# Mutating a minibinder against a type VII secretion-associated protein

The target was a type VII secretion-associated protein from Corynebacterium bovis.

Target sequence: MTVPGWRLTDVAGRRETWVSDDPGMRVIIAATNVPVRSQDALDTAVLDALAAASDLTVTGTGPVRYEERFPGSLTAWTVRFIDGAQVSVGCQYREATEERRRACEAVTWTVVKR

Starting binder: MIYELFKKQAKEIGDIDEEDIKEIMKKFEKAVKRKKLNGASLIILLFLIILAFYPEKSYRRWRRWRR

Backbone model:
């Protein structure tokens, strides 16, 4: 994966963690193979899975976006279908400020597979 | 069969230990009792649960501590 303007700090299997100068946020990107063949099919399956889960808030579709809240942080996920794989782009914040949300949105638009 | 899928996906995310797998399995079982899901949705549910587990766990361990 490539995240222009950010620094790669950790890689494990198909998960990457990227940081900026802001110590209160980071980007987590994970890819996995899924038995779907389009963004629309992925969106349908993700929404079904999220409906089974209890702690997640859907915030958008096409692509599906959802948020997960923990004590002391929030993670906002965007679930993209890129080159035949599910690529989940997550932004974790200590506090979800407008500036951090804008930075996250910019990242989710610029993530590419190489 | 389900356990092997858990191990495979956890390995692809990385940084998931045996205790994490037990907790992930509990959450997966609870979710599948809520709603009957097809095969694709089950695989995706598992991945979502594993991936959700990572930010909280890795954030708490993010404190880099020397030995």
């Amino acid at each position: 994966m490539t995240v222009p303007g950010w620094r790669l700090t950790d890689v494990a299997g198909r998960r990457e963690t990227w940081v900026s100068d802001d110590p209160g946020m980071r980007v987590i990107i994970a890819a996995t193979n899924v038995p779907v063949r389009s963004q629309d099919a992925l969106d349908t399956a993700v929404l079904d899975a999220l409906a089974a889960a209890s702690d997640l808030t859907v915030t958008g579709t096409g692509p599906v976006r959802y948020e997960e809240r923990f004590p002391g942080s929030l993670t906002a996920w965007t679930v993209r279908f890129i080159d035949g794989a599910q690529v989940s782009v997550g932004c974790q914040y200590r506090e979800a400020t407008e500036e951090r949300r804008r930075a996250c949105e910019a990242v989710t638009w610029t993530v590419v597979k190489r | 069969m389900i356990y092997e899928l858990f191990k495979k996906q956890a390995k692809e995310i990385g940084d998931i230990d045996e205790e994490d797998i037990k907790e992930i399995m509990k959450k997966f079982e609870k979710a599948v009792k809520r709603k009957k899901l097809n095969g694709a949705s089950l695989i995706i549910l598992l991945f979502l649960i594993i991936l959700a587990f990572y930010p909280e766990k890795s954030y708490r361990r993010w404190r880099r501590w020397r030995r």

All structures and all gains or losses in binding described here were computed, and none was checked by experiment.

## 1. E to A at position 12

Changing E to A at position 12, in the binder's first helix, was predicted to be harmless, and the starting design remained the incumbent. Both residues lay against target R14 and shared a main-chain hydrogen bond with it. Such a bond needs no particular side chain, which may explain the tolerance.

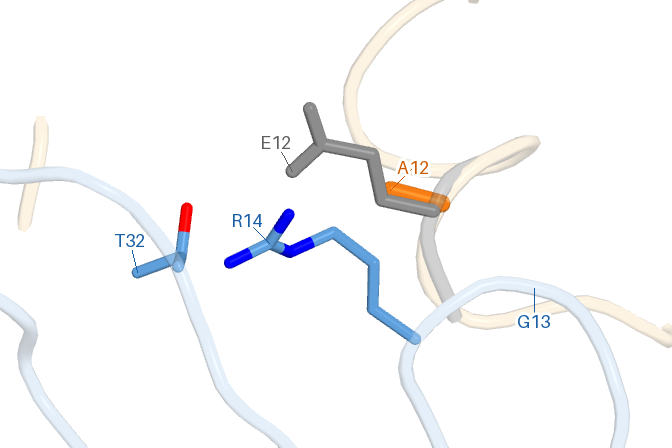
E to A at position 12, with the old side chain in gray, the new one in orange, and target G13, R14 and T32 in blue. Only one of the repeated predictions is pictured each time, with dashes for its possible hydrogen bonds; the text counts only contacts that most of the models share.

## 2. S to P at position 41

The mutation of S to P at position 41, early in the third helix, was predicted to impair binding and was dropped. Serine had only grazed target A45, D48 and A49, yet the mutant could not be placed reliably on the target. Proline's rigid ring may have fitted this spot poorly, but there were no dependable contacts to show it.

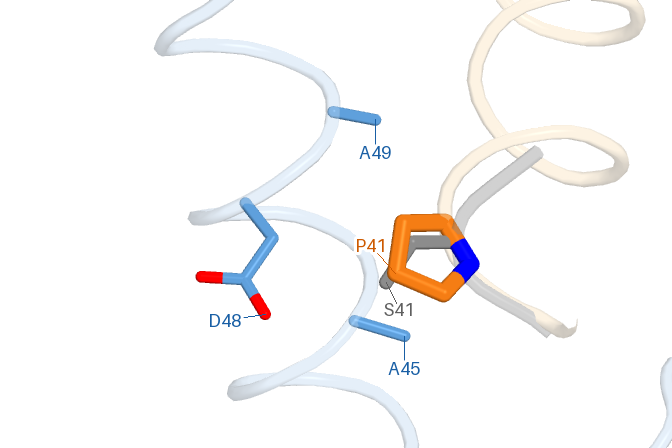
S to P at position 41, beside target A45, D48 and A49.

## 3. I to V at position 44 and W to F at position 65

This mutant combined I to V at position 44, in the third helix, with W to F at position 65, in the tail. It was predicted to improve binding and became the incumbent. Isoleucine had rested on target V34, A45 and V46, whereas valine, one carbon smaller, met A45, V46 and A49, a nonpolar patch on a single helix. Neither aromatic residue at position 65 held a lasting contact. A snugger fit for valine was plausible, but the two mutations were never separated.

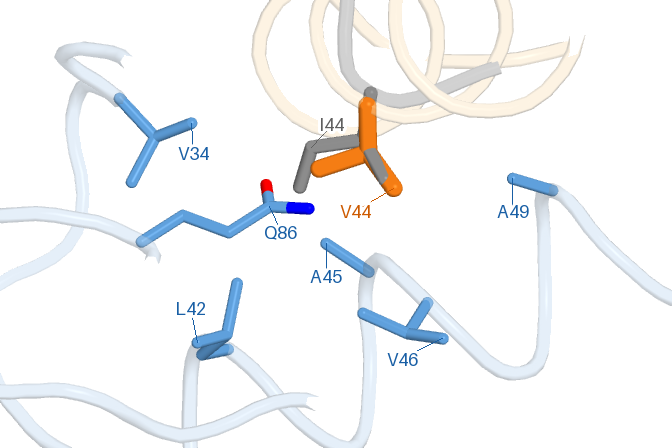
I to V at position 44, among target residues including V34, A45, V46 and A49.

## 4. Y to E at position 59

No appreciable change in binding was predicted for Y to E at position 59, late in the third helix, so the incumbent stood. Tyrosine had hydrogen-bonded to the backbone of target G72 and covered G72, S73 and Q92, which glutamate merely brushed. Those contacts apparently contributed little on balance.

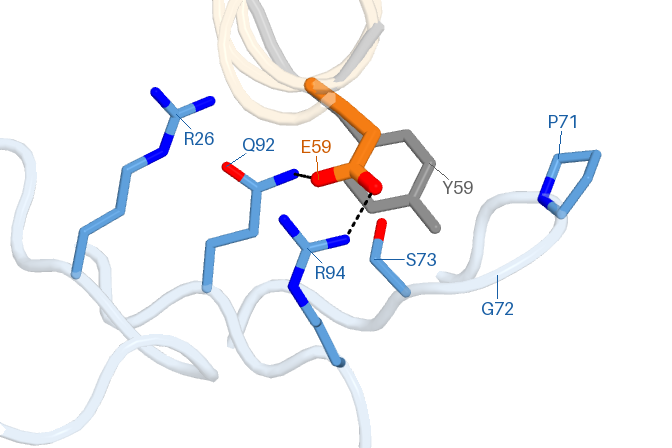
Y to E at position 59, near target R26, G72, S73, Q92 and R94.

## 5. I to V at position 13

Trimming I to V at position 13, in the first helix, was predicted to be helpful, and this mutant took over as the incumbent. Both residues hydrogen-bonded to target R15 through their backbone, while elsewhere binder R34 stopped leaning on target S54. The contacts did not explain the gain.

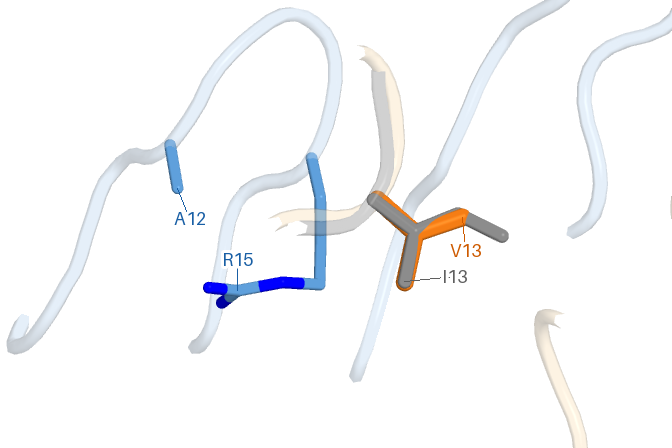
I to V at position 13, with target A12 and R15.

## 6. L to E at position 45

With L to E at position 45, in the third helix, binding was predicted to be severely impaired, and leucine was retained. It had sat against target A49, and without it no trustworthy bound arrangement emerged. A carboxylate facing alanine's methyl group would probably lose water without finding a polar partner in return.

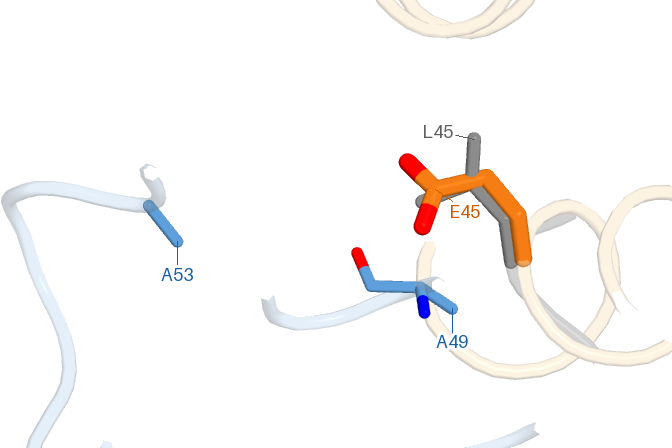
L to E at position 45, opposite target A49 and A53.

## 7. K to Q at position 8 and W to F at position 62

Together, K to Q at position 8 in the first helix and W to F at position 62 in the third were predicted to be harmless, but neither was carried forward. Lysine's faint contact with target N33 disappeared. Tryptophan had spread over target P23, G24, M25, Q92 and R94, with hydrogen bonds to P23 and R94, whereas phenylalanine found no stable partner. Either this broad patch was worth little or the mutations offset each other.

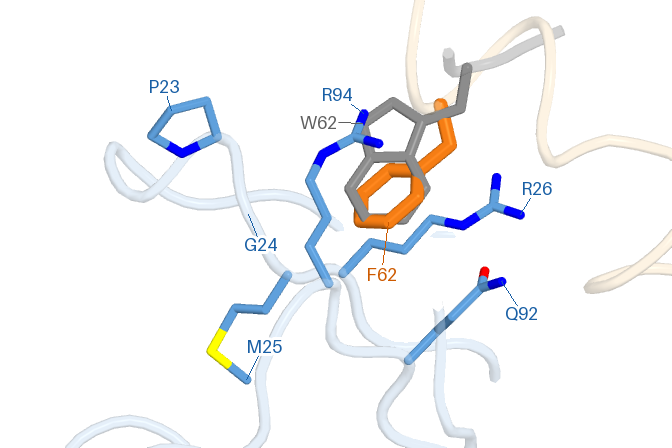
W to F at position 62, with target P23 through R26, Q92 and R94.

## 8. Q to E at position 9

Converting Q to E at position 9, in the first helix, was predicted to be very harmful, and the mutant was rejected. Glutamine had skimmed target T32, while glutamate formed a salt bridge with target R14. Although other contacts also appeared, nearby binder E12 lost its main-chain hydrogen bond with target R15 and both its hydrogen bond and its packing with T32. The new ion pair may have drawn this helix out of a better alignment.

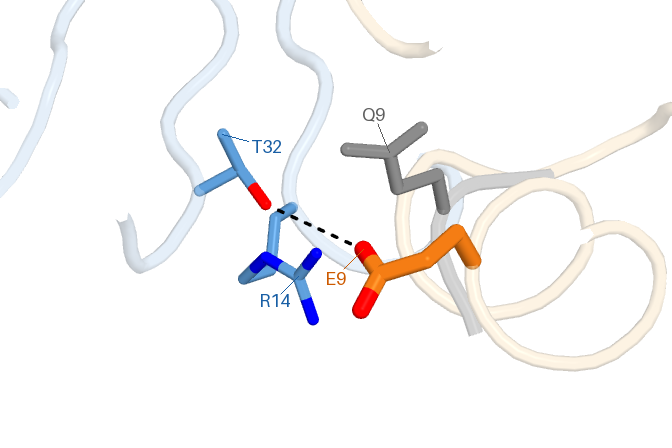
Q to E at position 9, near target R14 and T32.

## 9. R to Y at position 34

The exchange of R to Y at position 34, in the second helix, was predicted to impair binding greatly and was not kept. Arginine had lain against target A52 and hydrogen-bonded to its backbone, but tyrosine made no persistent contact. A52 ends a helix, where exposed carbonyls welcome a positively charged donor, and a stiff aromatic ring probably could not serve as that cap.

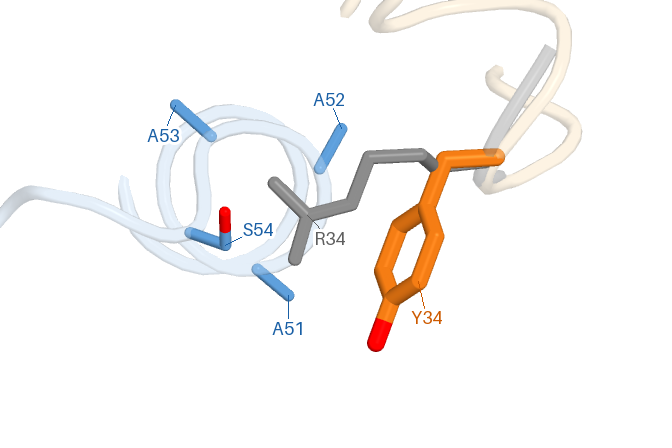
R to Y at position 34, alongside target A51, A52, A53 and S54.

## 10. S to N at position 41

Enlarging S to N at position 41, in the third helix, was predicted to be strongly harmful, so serine stayed. Asparagine turned serine's glancing contacts into packing with target A45 and a hydrogen bond to D48. However, binder K35, L37 and V44 lost their packing with target D48, A52 and A49, respectively. As with proline, a residue bulkier than serine may have hindered the close approach of the target helix.

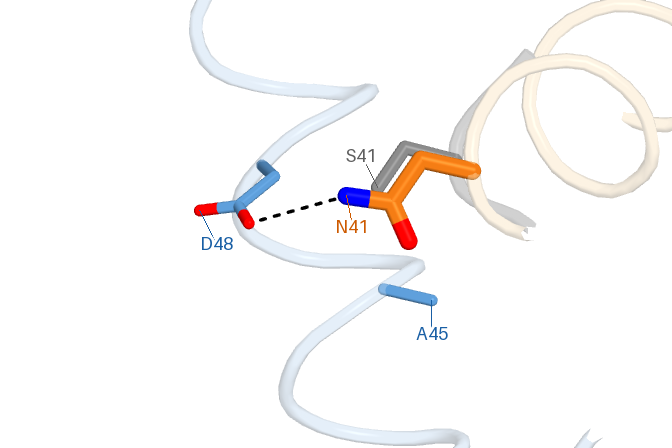
S to N at position 41, next to target A45 and D48.

## 11. V to I at position 13 and A to R at position 52

A mutant carrying V to I at position 13 and A to R at position 52 was predicted to impair binding and was discarded. In the third helix, alanine had scarcely reached target E68 and F70. Arginine lay along E68, formed a salt bridge with target D55 and hydrogen-bonded to the backbone of S54. Binder position 13 kept its bond to target R15, but that mutation reversed an earlier gain, so the loss could not be pinned on arginine.

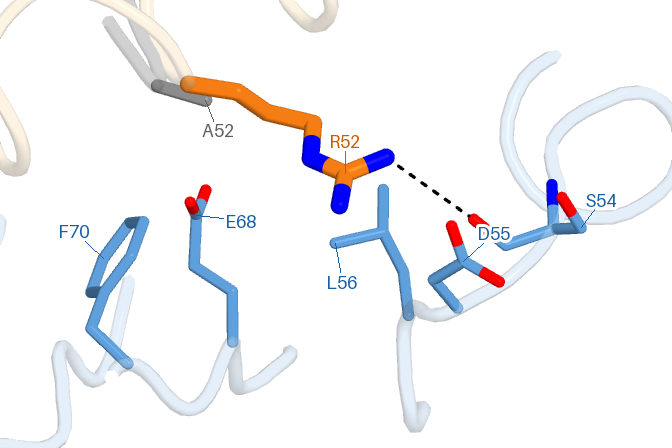
A to R at position 52, with target S54, D55, L56, E68 and F70.

## 12. W to F at position 62

On its own, W to F at position 62 was predicted to leave binding essentially unchanged, and the incumbent kept its tryptophan. The smaller ring again gave up the contacts with target P23, G24, M25, Q92 and R94. With no second mutation to compensate, this suggested that the patch was dispensable despite its breadth.

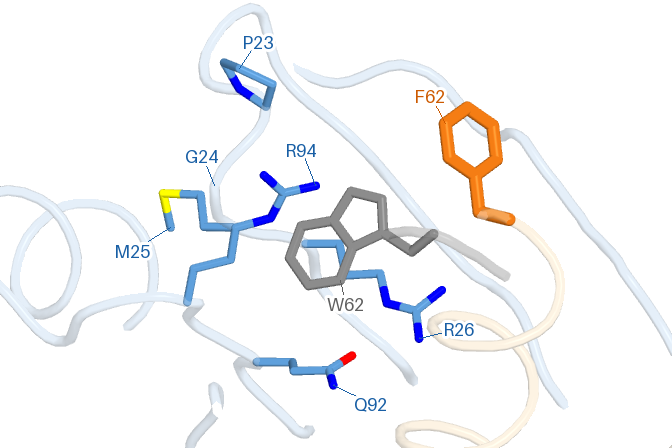
W to F at position 62, amid target P23, G24, M25, R26, Q92 and R94.

## 13. D to G at position 15

Binding was predicted to be impaired by D to G at position 15, in the loop after the first helix, and the mutation was set aside. Aspartate had formed a salt bridge with target R15 while sitting near the like charge of target D10. Glycine kept neither interaction. The attraction may have outweighed the repulsion, or glycine may have loosened the loop.

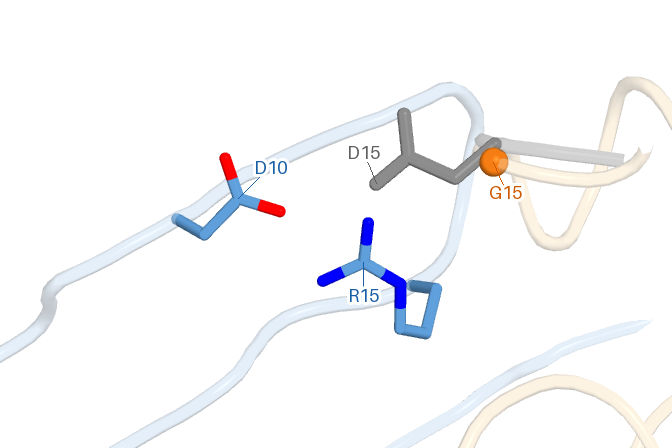
D to G at position 15, near target D10 and R15.

## 14. P to V at position 55

Switching P to V at position 55, within the third helix, was predicted to improve binding and gave a new incumbent. Proline had contacted target I28, with a backbone hydrogen bond to Q92. Valine instead nestled against target F70 and W77, and its backbone bonded to R26. Its branched hydrocarbon probably suited those aromatic rings, and restoring the amide hydrogen that proline lacks may also have steadied the helix.

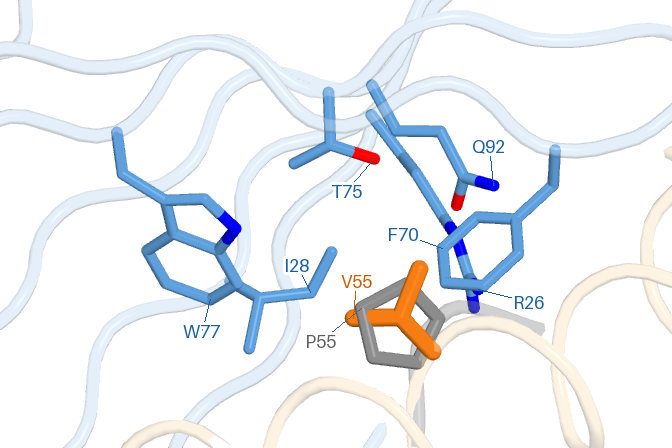
P to V at position 55, among target R26, I28, F70, W77 and Q92.

## 15. L to I at position 48

The swap of L to I at position 48, in the third helix, was predicted to be harmless but did not displace the incumbent. Both isomers fitted against target L50 and Y66, suggesting that this hydrophobic site was indifferent to where the side chain branched.

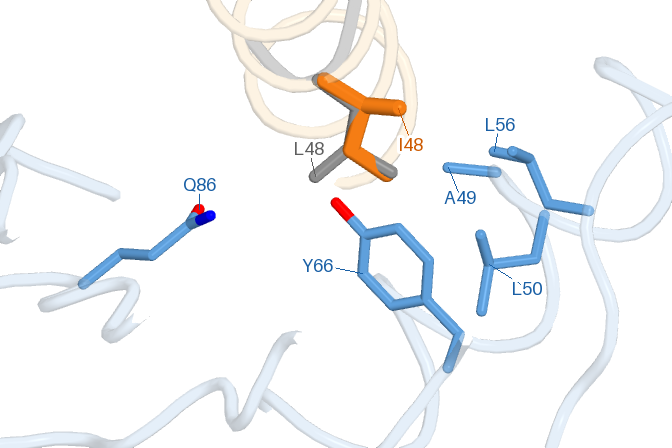
L to I at position 48, with target residues including L50 and Y66.

## 16. G to V at position 14 and E to Q at position 56

Pairing G to V at position 14 with E to Q at position 56 was predicted to be highly harmful, and both were dropped. In the third helix, glutamine lay against target F70 just as glutamate had. In the first loop, glycine's light touch on target A12 was lost. Glycine permits turns that valine adopts poorly, so loop strain was a plausible cause, though neither mutation was tested alone.

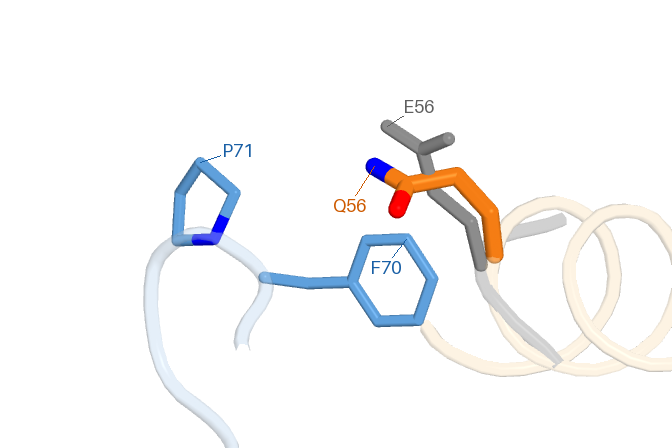
E to Q at position 56, beside target F70 and P71.

## 17. I to H at position 43

The predicted effect of I to H at position 43, in the third helix, was neutral, leaving the incumbent in place. Histidine preserved isoleucine's contact with target P35, although binder A40 lost its own. An imidazole ring apparently covered this proline about as well as an aliphatic group did.

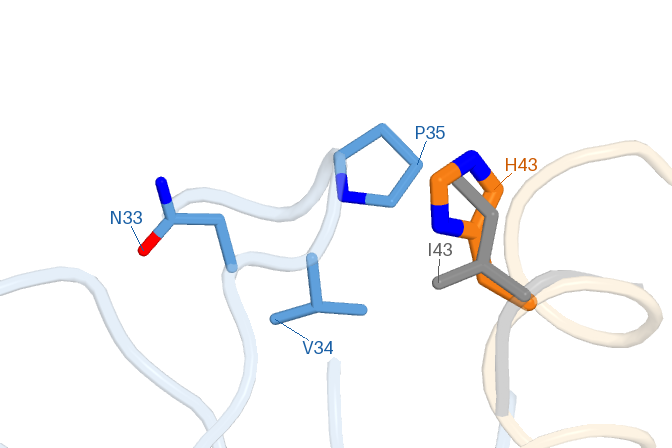
I to H at position 43, near target N33, V34 and P35.

## 18. E to D at position 56

Shortening E to D at position 56 was predicted to be harmless, and the incumbent was retained. Either acid rested on target F70, though with aspartate the neighbouring binder V55 no longer did. Side-chain length seemed unimportant here, while the need for a negative charge remained unsettled.

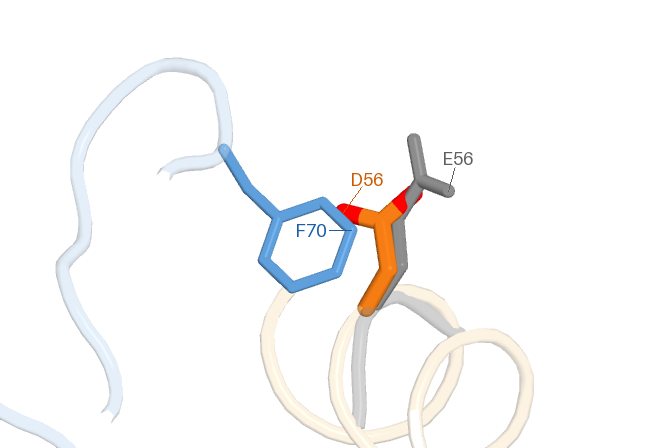
E to D at position 56, with target F70.

## The best design and the target's preferences

Mutant 14 was the best overall and was predicted to bind far better than the starting design. It carried I to V at positions 13 and 44, P to V at position 55 and W to F at position 65.

Final binder: MIYELFKKQAKEVGDIDEEDIKEIMKKFEKAVKRKKLNGASLIVLLFLIILAFYVEKSYRRWRRFRR

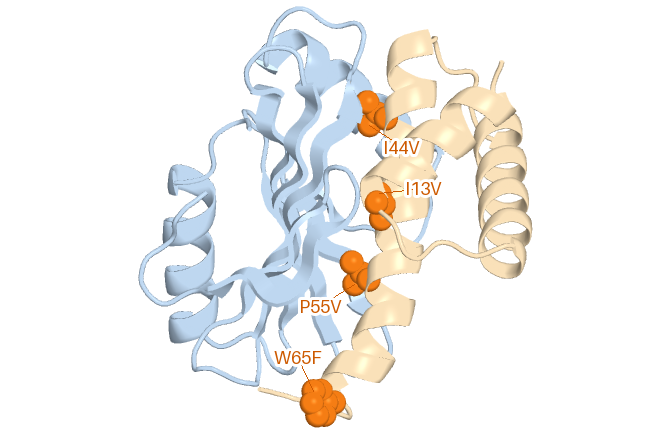
The final complex, with the target in pale blue, the binder in pale orange and the side chains that differ from the start as orange spheres.

The predictions favored a nonpolar face on the binder's third helix: V44 and L45 around target V46 and A49, leucine or isoleucine at position 48 against L50 and Y66, and valine rather than proline at position 55 against F70 and W77. Binder F47, L51 and Y54 also lined the interface but were never varied. Small serine was preferred at position 41.

Around that face, the predictions favored polar anchors, namely binder R34 at the backbone of target A52 and binder D15 paired with target R15. The main chain at positions 12 and 13 bonded to target R14 and R15, with valine preferred at 13. Positions 12, 43, 59 and 62 tolerated the replacements tried, and position 56 accepted either acid.

The predictions disfavored glutamate at positions 9 and 45, proline or asparagine at 41, loss of the R34 or D15 side chain and, less certainly, replacement of binder G14. A new salt bridge or hydrogen bond was no assurance of better predicted binding, particularly when established neighbouring contacts were lost in exchange.